# Designing a minibinder against dihydrofolate reductase

Target, dihydrofolate reductase from Lentilactobacillus: MLAFIWAEDANGLIGANGQLPWHLPDDMHYFKETTMGNTIISGSKTFRSYNRPLPGRENIVVSHQTDFPTGVKVIPSIEQLCDLIAQNPDKQYIVTGGANLFAQLRSKVDRLYRTKIEAEFSGDTYMPAIDYSLFELSKSVVGVVDGKNKYPHTFEVFDRK

Starting binder, 74 residues: MFSYAAQEIRDDFFDAHKDVAEELGYSKEEAKKKFNKFFDDYRKKHFGEKFKDKGYDEVKKEFRKAFEKHLKEE

Here is the predicted structure of the unmutated complex.
Amino acid sequence: MLAFIWAEDANGLIGANGQLPWHLPDDMHYFKETTMGNTIISGSKTFRSYNRPLPGRENIVVSHQTDFPTGVKVIPSIEQLCDLIAQNPDKQYIVTGGANLFAQLRSKVDRLYRTKIEAEFSGDTYMPAIDYSLFELSKSVVGVVDGKNKYPHTFEVFDRK
Amino acid sequence: MFSYAAQEIRDDFFDAHKDVAEELGYSKEEAKKKFNKFFDDYRKKHFGEKFKDKGYDEVKKEFRKAFEKHLKEE
């Protein structure tokens, strides 16, 4: 089962100069809770921004390159990734980015973990268009705004019909 | 390039090592500032080639030693 996890602002912005445009600790906590014990998938540029496998999760990088740290599984193509996912129907595979990998896999994704941030930021990277008519909103939880979490935000789960 | 994963690693290292600066008498705000600066420099210099064959927990331990040494030299 293939899923995406991301947060976006009011305009669909997901990044600025290779960074999250906001500081939102409860969204980071949600990311960790949602991905823990699952398999996470990233592109090479995204992975190299932190260049360490996350603990408690199987770490897959989609790349033709081979110079990745110990504990990373490298898969050389989208086709081979999709074959792996099909061979393991009881596992959840969660794409964590970047935008190019989201765009390449959006036709195959079964579940969307979207954090919608009700603010506008400046940046350069946007979530690729998703046809939400193909999905049903299955869960929507309004996040708490407080001294550490300064922006209104909602944790949404969409499932493919 | 910074992502959810990069931020999680930073937070995890900070939580594991925030006591190093506080035990040397730095305020919580100073400790976080010094940690963020040192972490960024350390990551750029070491996370790629030097530590590519080392596990996550080993890198975390080596970081602690380097951070403590850095703070004591200030």

The site on the target combines hydrophobic residues, including Leu20, Met28, Phe31, Tyr50 and Leu54, with charged ones such as Asp27, Lys32, Arg52 and Arg57. All structures and binding outcomes here are computer predictions, not measurements. The starting binder, which has no reliable modelled position on the target, is the first running best.

## Trial 1: E8R

Should E8R be avoided?

Result: Yes, predicted binding drops. The replacement reverses a charge in the binder's first helix. Neither version docks convincingly, so contacts cannot explain the difference.

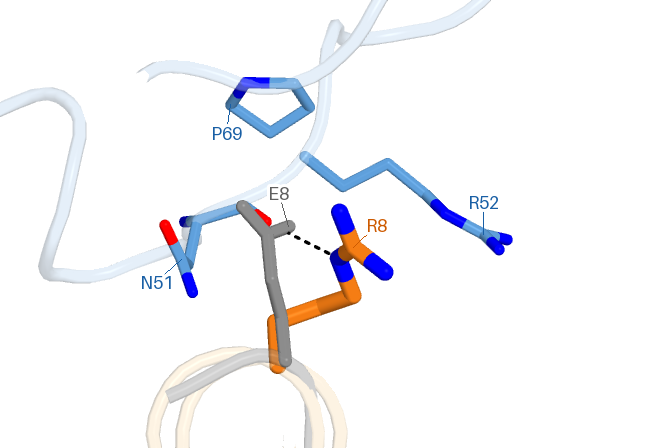
E8R near target Asn51, Arg52 and Pro69, with the old binder laid onto the new pose, the old side chain gray, the new one orange and target residues blue. These views use one predicted model apiece and draw its polar contacts as dashes; only those that persist from model to model count as bonds in the text.

## Trial 2: M1Q

Does the M1Q variant outperform the running best at binding?

Result: Yes, it is predicted to, and it becomes the running best. The binder now takes a defined position, with Gln1 at its tip hydrogen-bonding to target Thr125. An amide offers polar contacts that methionine largely lacks, which may help it settle.

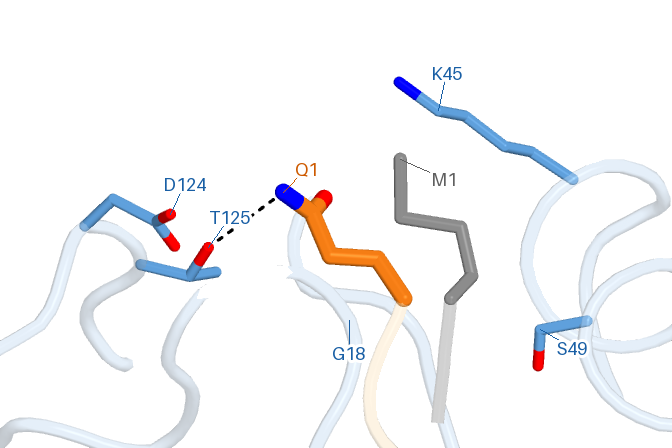
M1Q with target Gly18, Lys45, Ser49, Asp124 and Thr125.

## Trial 3: Q7R/E23S/F51N

Does Q7R/E23S/F51N improve or worsen binding?

Result: Neither; it looks neutral in the model and is not kept. In the first helix, Arg7 retains Gln7's contact with target Met28 but trades packing against Leu20 for a hydrogen bond to His23. Binder Tyr4 loses target Ile5, while position 23 stays out of contact. Binder loop residue 51 still bonds to target Arg52 through its backbone, which needs no particular side chain.

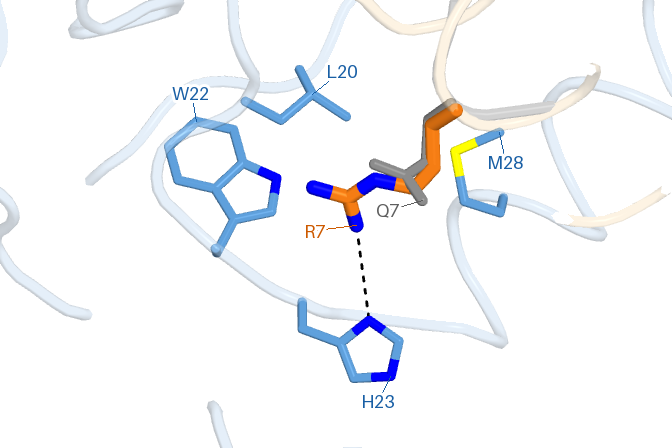
Q7R with target Leu20, Trp22, His23 and Met28.

## Trial 4: E8Y

What consequence does E8Y have for binding?

Result: Predicted binding becomes weaker, and the replacement is dropped. Binder Glu8 lies against target Lys32 and Leu54 and forms a salt bridge with Arg57. With Tyr8, the docking becomes uncertain. Perhaps this version of the binder has too little other support to give up the charge pair.

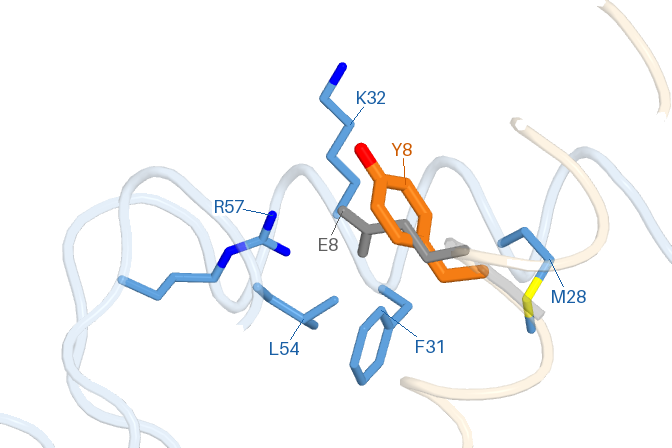
E8Y with target Met28, Phe31, Lys32, Leu54 and Arg57.

## Trial 5: Q1T/F2T/Q7L/G48T

Is the Q1T/F2T/Q7L/G48T variant worth pursuing?

Result: No, it is predicted to bind far worse. In the running best, Gln1 bonds to target Thr125, Phe2 rests on target Gly15, Gly18 and Gln19, and Gln7 meets target Leu20 and Met28. Binder loop residue Gly48 only grazes target Asn51. The variant has no dependable placement. Shortening both tip residues could remove support, but no single replacement can be blamed.

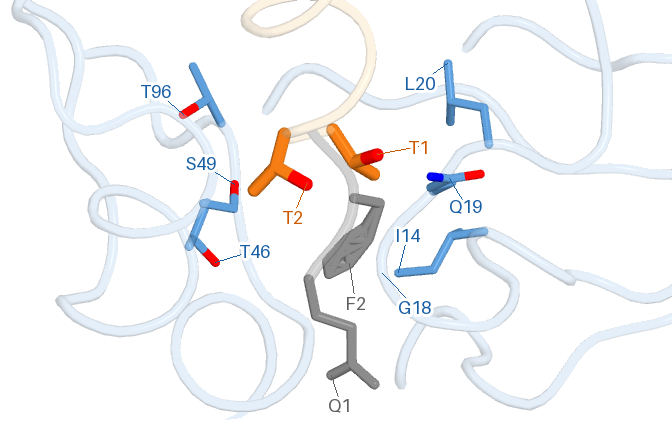
F2T and Q1T with target Ile14, Gly18, Gln19, Leu20, Thr46, Ser49 and Thr96.

## Trial 6: D11Q

Would D11Q hurt the binder's grip?

Result: Yes, it is expected to weaken binding, and Asp11 stays. This first-helix residue only brushes target Met28, yet the longer, neutral glutamine leaves the binder without a clear docking position. So faint a contact does not explain the loss.

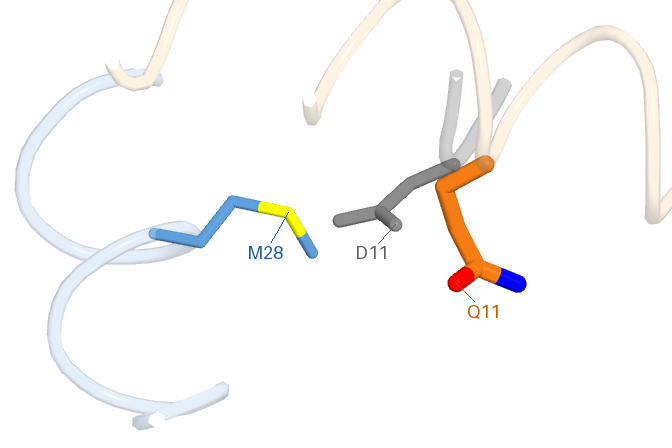
D11Q with target Met28.

## Trial 7: A5V/E8Y/K32L

Should A5V/E8Y/K32L be avoided?

Result: No, it boosts predicted binding and becomes the running best. In the first helix, Val5 keeps alanine's contacts with target Tyr50 and Leu54 and also reaches Phe31 and Thr96. Tyr8 replaces the salt bridge to target Arg57 with a hydrogen bond, and adds Met28 and Phe31 to its packing against Lys32 and Leu54. Leu32, in the binder's second helix, makes no lasting contact, like the lysine before it.

Elsewhere, binder Asp11 gains a hydrogen bond to target His23, while binder Phe2 and Ile9 lose target Gln19 and Arg52, respectively. Since E8Y alone lowered predicted binding, its value seems to depend on its companions. Valine and tyrosine may fill the hydrophobic surface together.

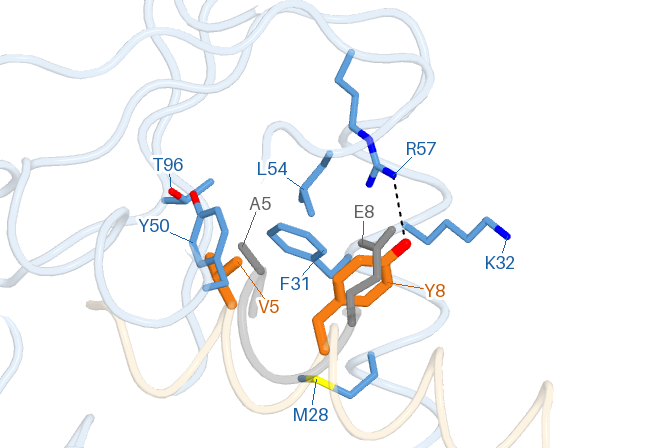
E8Y and A5V with target Met28, Phe31, Lys32, Tyr50, Leu54, Arg57 and Thr96.

## Trial 8: D11Q/K28E/H46F

Does the D11Q/K28E/H46F variant outperform the running best?

Result: Yes, it does in the prediction, and all three replacements carry forward. Binder Gln11 gives up target His23 and lies against Pro25 and Met28. In the second helix, Glu28 forms a salt bridge with target Lys148, where lysine had no steady partner and offered a like charge. Binder Phe46 preserves the backbone bond to target Arg52, though neighboring Phe47 loses its own.

Binder Asp15, Leu32 and Val59 gain contacts with target His29, His23 and Arg52, respectively. The new charge pair is a plausible contributor, but its effect is not isolated.

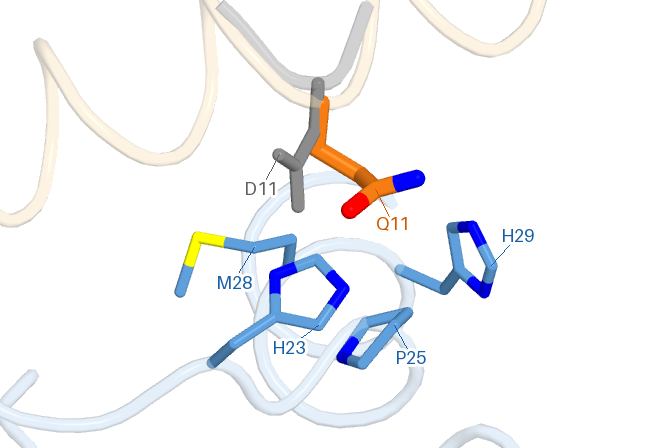
D11Q with target His23, Pro25, Met28 and His29.

## Trial 9: Y56R

Does Y56R improve or worsen binding?

Result: It worsens predicted binding greatly and is rejected. Tyr56, in the binder's third helix, covers target Arg52, Leu54 and Pro55; arginine keeps only Pro55. Binder Val59 also loses target Arg52, and binder Gln1 loses target Lys45, although binder Lys52 picks up target Pro69. A broad aromatic ring probably fits this patch better than a flexible, charged chain.

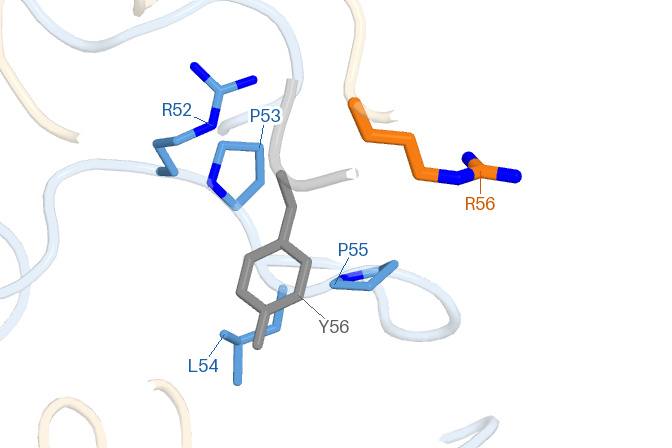
Y56R with target Arg52, Pro53, Leu54 and Pro55.

## Trial 10: K33E/G55S/E62L/E74Q

What consequence does K33E/G55S/E62L/E74Q have for binding?

Result: Predicted binding becomes stronger, making this the running best. Binder loop residue 55 just skims target Arg52 as either glycine or serine, and the other three positions make no steady contact before or after. Binder Tyr8 adds packing against target Arg57, while binder Gln1 loses target Lys45. These small shifts do not clearly explain the gain.

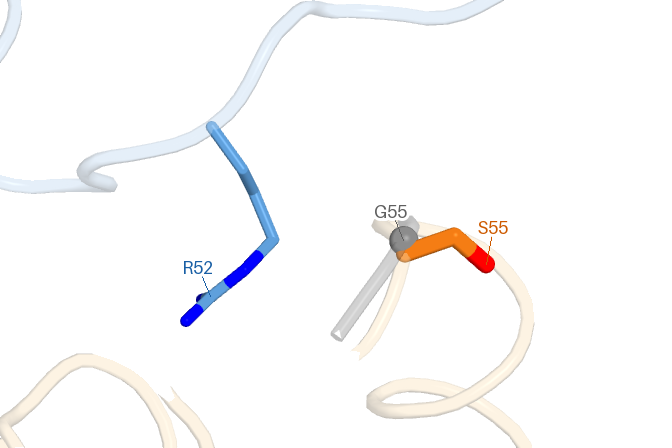
G55S with target Arg52.

## Trial 11: E22L

Is the E22L variant worth pursuing?

Result: Not for binding, which is predicted to stay about the same, so Glu22 remains. Neither side chain engages the target from this first-helix position. A new backbone hydrogen bond from binder Gln1 to target Thr46 brings no evident advantage.

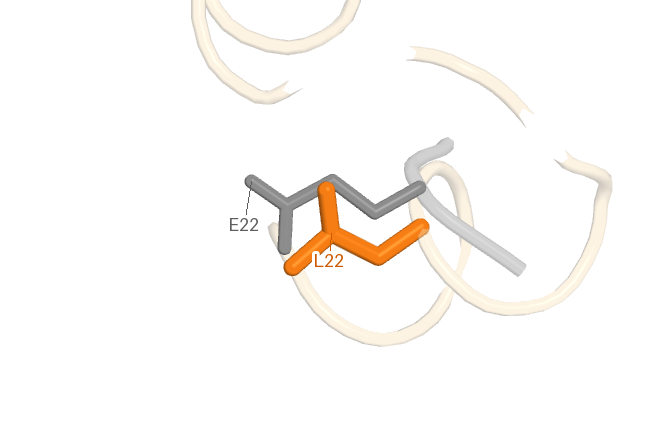
E22L, with no target residue close enough to draw.

## Trial 12: F51Y

Would F51Y hurt the binder's grip?

Result: No, modelled binding holds steady, and the running best stands. Binder residue 51 keeps its backbone bond to target Arg52, and binder Phe2 adds a contact with target Ser49. As with asparagine earlier, the side chain at 51 seems to matter little.

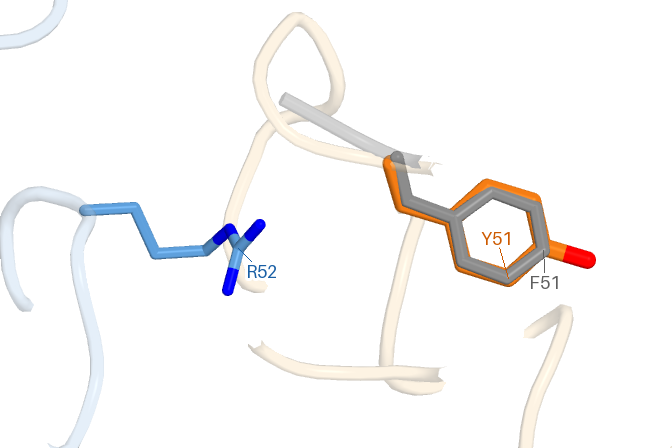
F51Y with target Arg52.

## Trial 13: Q11D/N36D/H70K

Should Q11D/N36D/H70K be avoided?

Result: Yes, predicted binding drops. Binder Asp11 regains its hydrogen bond to target His23 and keeps Met28, but loses Pro25. Positions 36 and 70, in the binder's second and third helices, remain out of contact. Binder Glu28 and Leu32 lose their packing against target Lys148 and His23, respectively. Glutamine may suit position 11 in this setting, unlike in trial 6, but the other replacements could be responsible.

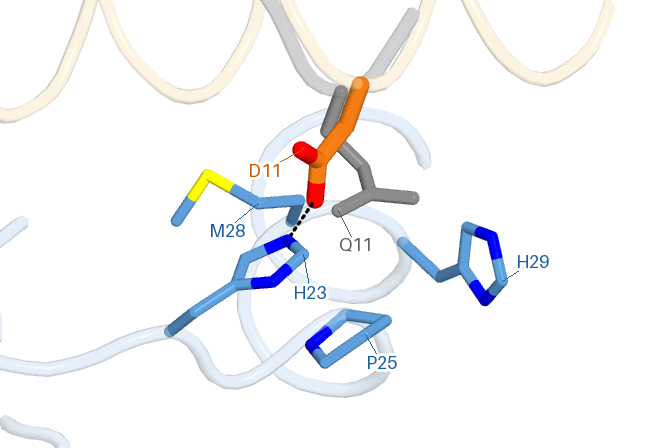
Q11D with target His23, Pro25, Met28 and His29.

## Trial 14: E23K

Does the E23K variant outperform the running best?

Result: No, they are predicted to perform alike, and Glu23 stays. Neither side chain has a steady target partner from this spot in the first helix, which probably explains why reversing the charge is tolerated.

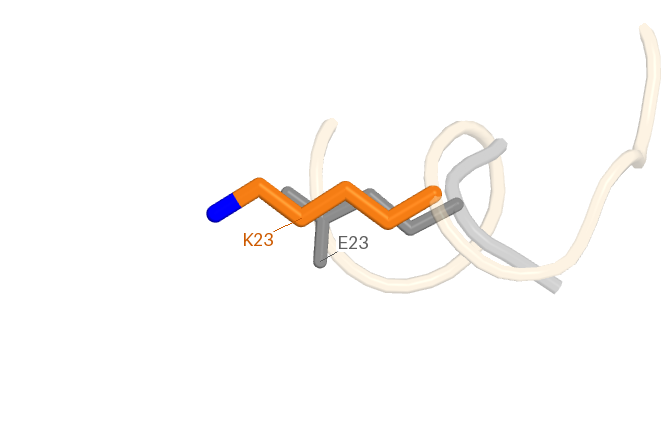
E23K, with no target residue close enough to draw.

## Trial 15: F2L/Q11H/Y56E

Does F2L/Q11H/Y56E improve or worsen binding?

Result: It worsens predicted binding sharply and is discarded. Binder Leu2 extends Phe2's contact with target Ile14 to Gly15, Gly18, Gln19 and Leu20. Binder His11 adds target His29 to Pro25 and Met28, and new contacts appear with target Arg52, Pro69 and Thr70. Binder Glu56, however, keeps only target Pro55, losing Arg52 and Leu54.

Arginine lost the same contacts in trial 9. The missing ring is therefore the likeliest cause, whichever charge replaces it, although the other replacements may contribute.

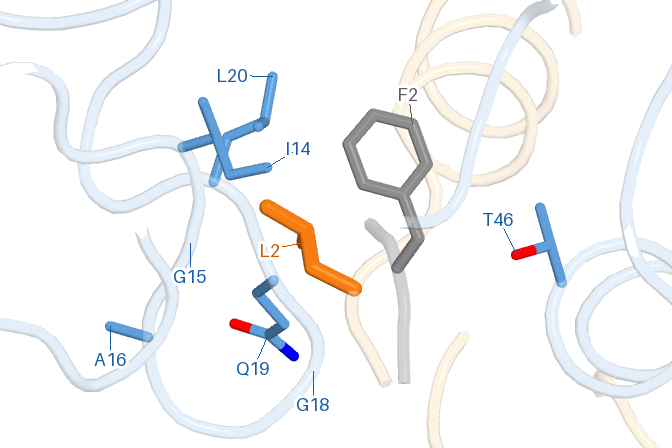
F2L with target Ile14, Gly15, Ala16, Gly18, Gln19, Leu20 and Thr46.

## Trial 16: F46Y

What consequence does F46Y have for binding?

Result: Essentially none is predicted, and Phe46 stays. Like histidine and phenylalanine, tyrosine at this binder position bonds to target Arg52 through its backbone, so the added hydroxyl apparently contributes little.

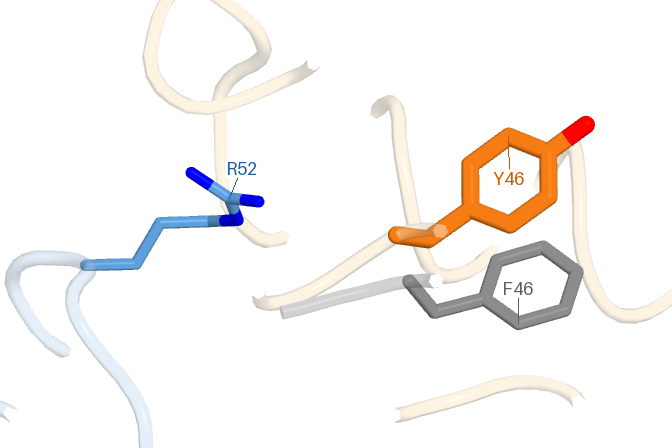
F46Y with target Arg52.

## The final design

The overall best comes from trial 10 and carries M1Q/A5V/E8Y/D11Q/K28E/K32L/K33E/H46F/G55S/E62L/E74Q. It is predicted to bind far better than the start, with a confidently modelled interface.

Final binder: QFSYVAQYIRQDFFDAHKDVAEELGYSEEEALEKFNKFFDDYRKKFFGEKFKDKSYDEVKKLFRKAFEKHLKEQ

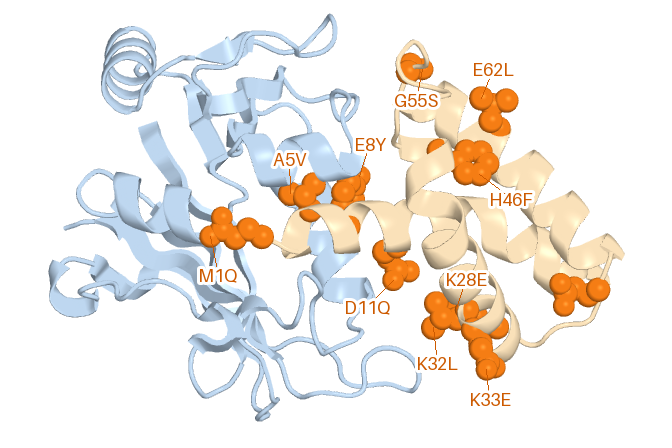
The final complex, with the target pale blue, the binder pale orange and side chains that differ from the start as orange spheres.

## What this target wants from a binder

The predictions favor a first helix that presents aromatic and hydrophobic side chains. Binder Tyr4, never replaced, lies among target Ile5, Trp6, Ala7, Leu20, Met28 and Phe31 and hydrogen-bonds to Asp27. Binder Val5 and Ile9 meet target Tyr50. Binder Tyr8 combines ring packing with a hydrogen bond to target Arg57, though it is favored only alongside A5V/K32L.

Around this core, the models favor complementary polar residues: binder Asp12 with target Lys32, binder Asp15 with target His29, and binder Glu28 with target Lys148. Binder Gln11 lies on target Pro25 and Met28, and its value appears to depend on context. Gln1 helps the binder dock early on, but has no steady contact in the final model.

The clearest side-chain preference is for binder Tyr56 against target Arg52, Leu54 and Pro55. Binder residues 46, 51 and 54 hold target Arg52 through their backbones, and positions 46 and 51 tolerate the alternatives tried, as do the noncontacting positions 22 and 23.

The predictions argue against putting a charged side chain in place of Tyr56, and against assuming that extra contacts mean stronger binding or that a replacement behaves alike in every setting.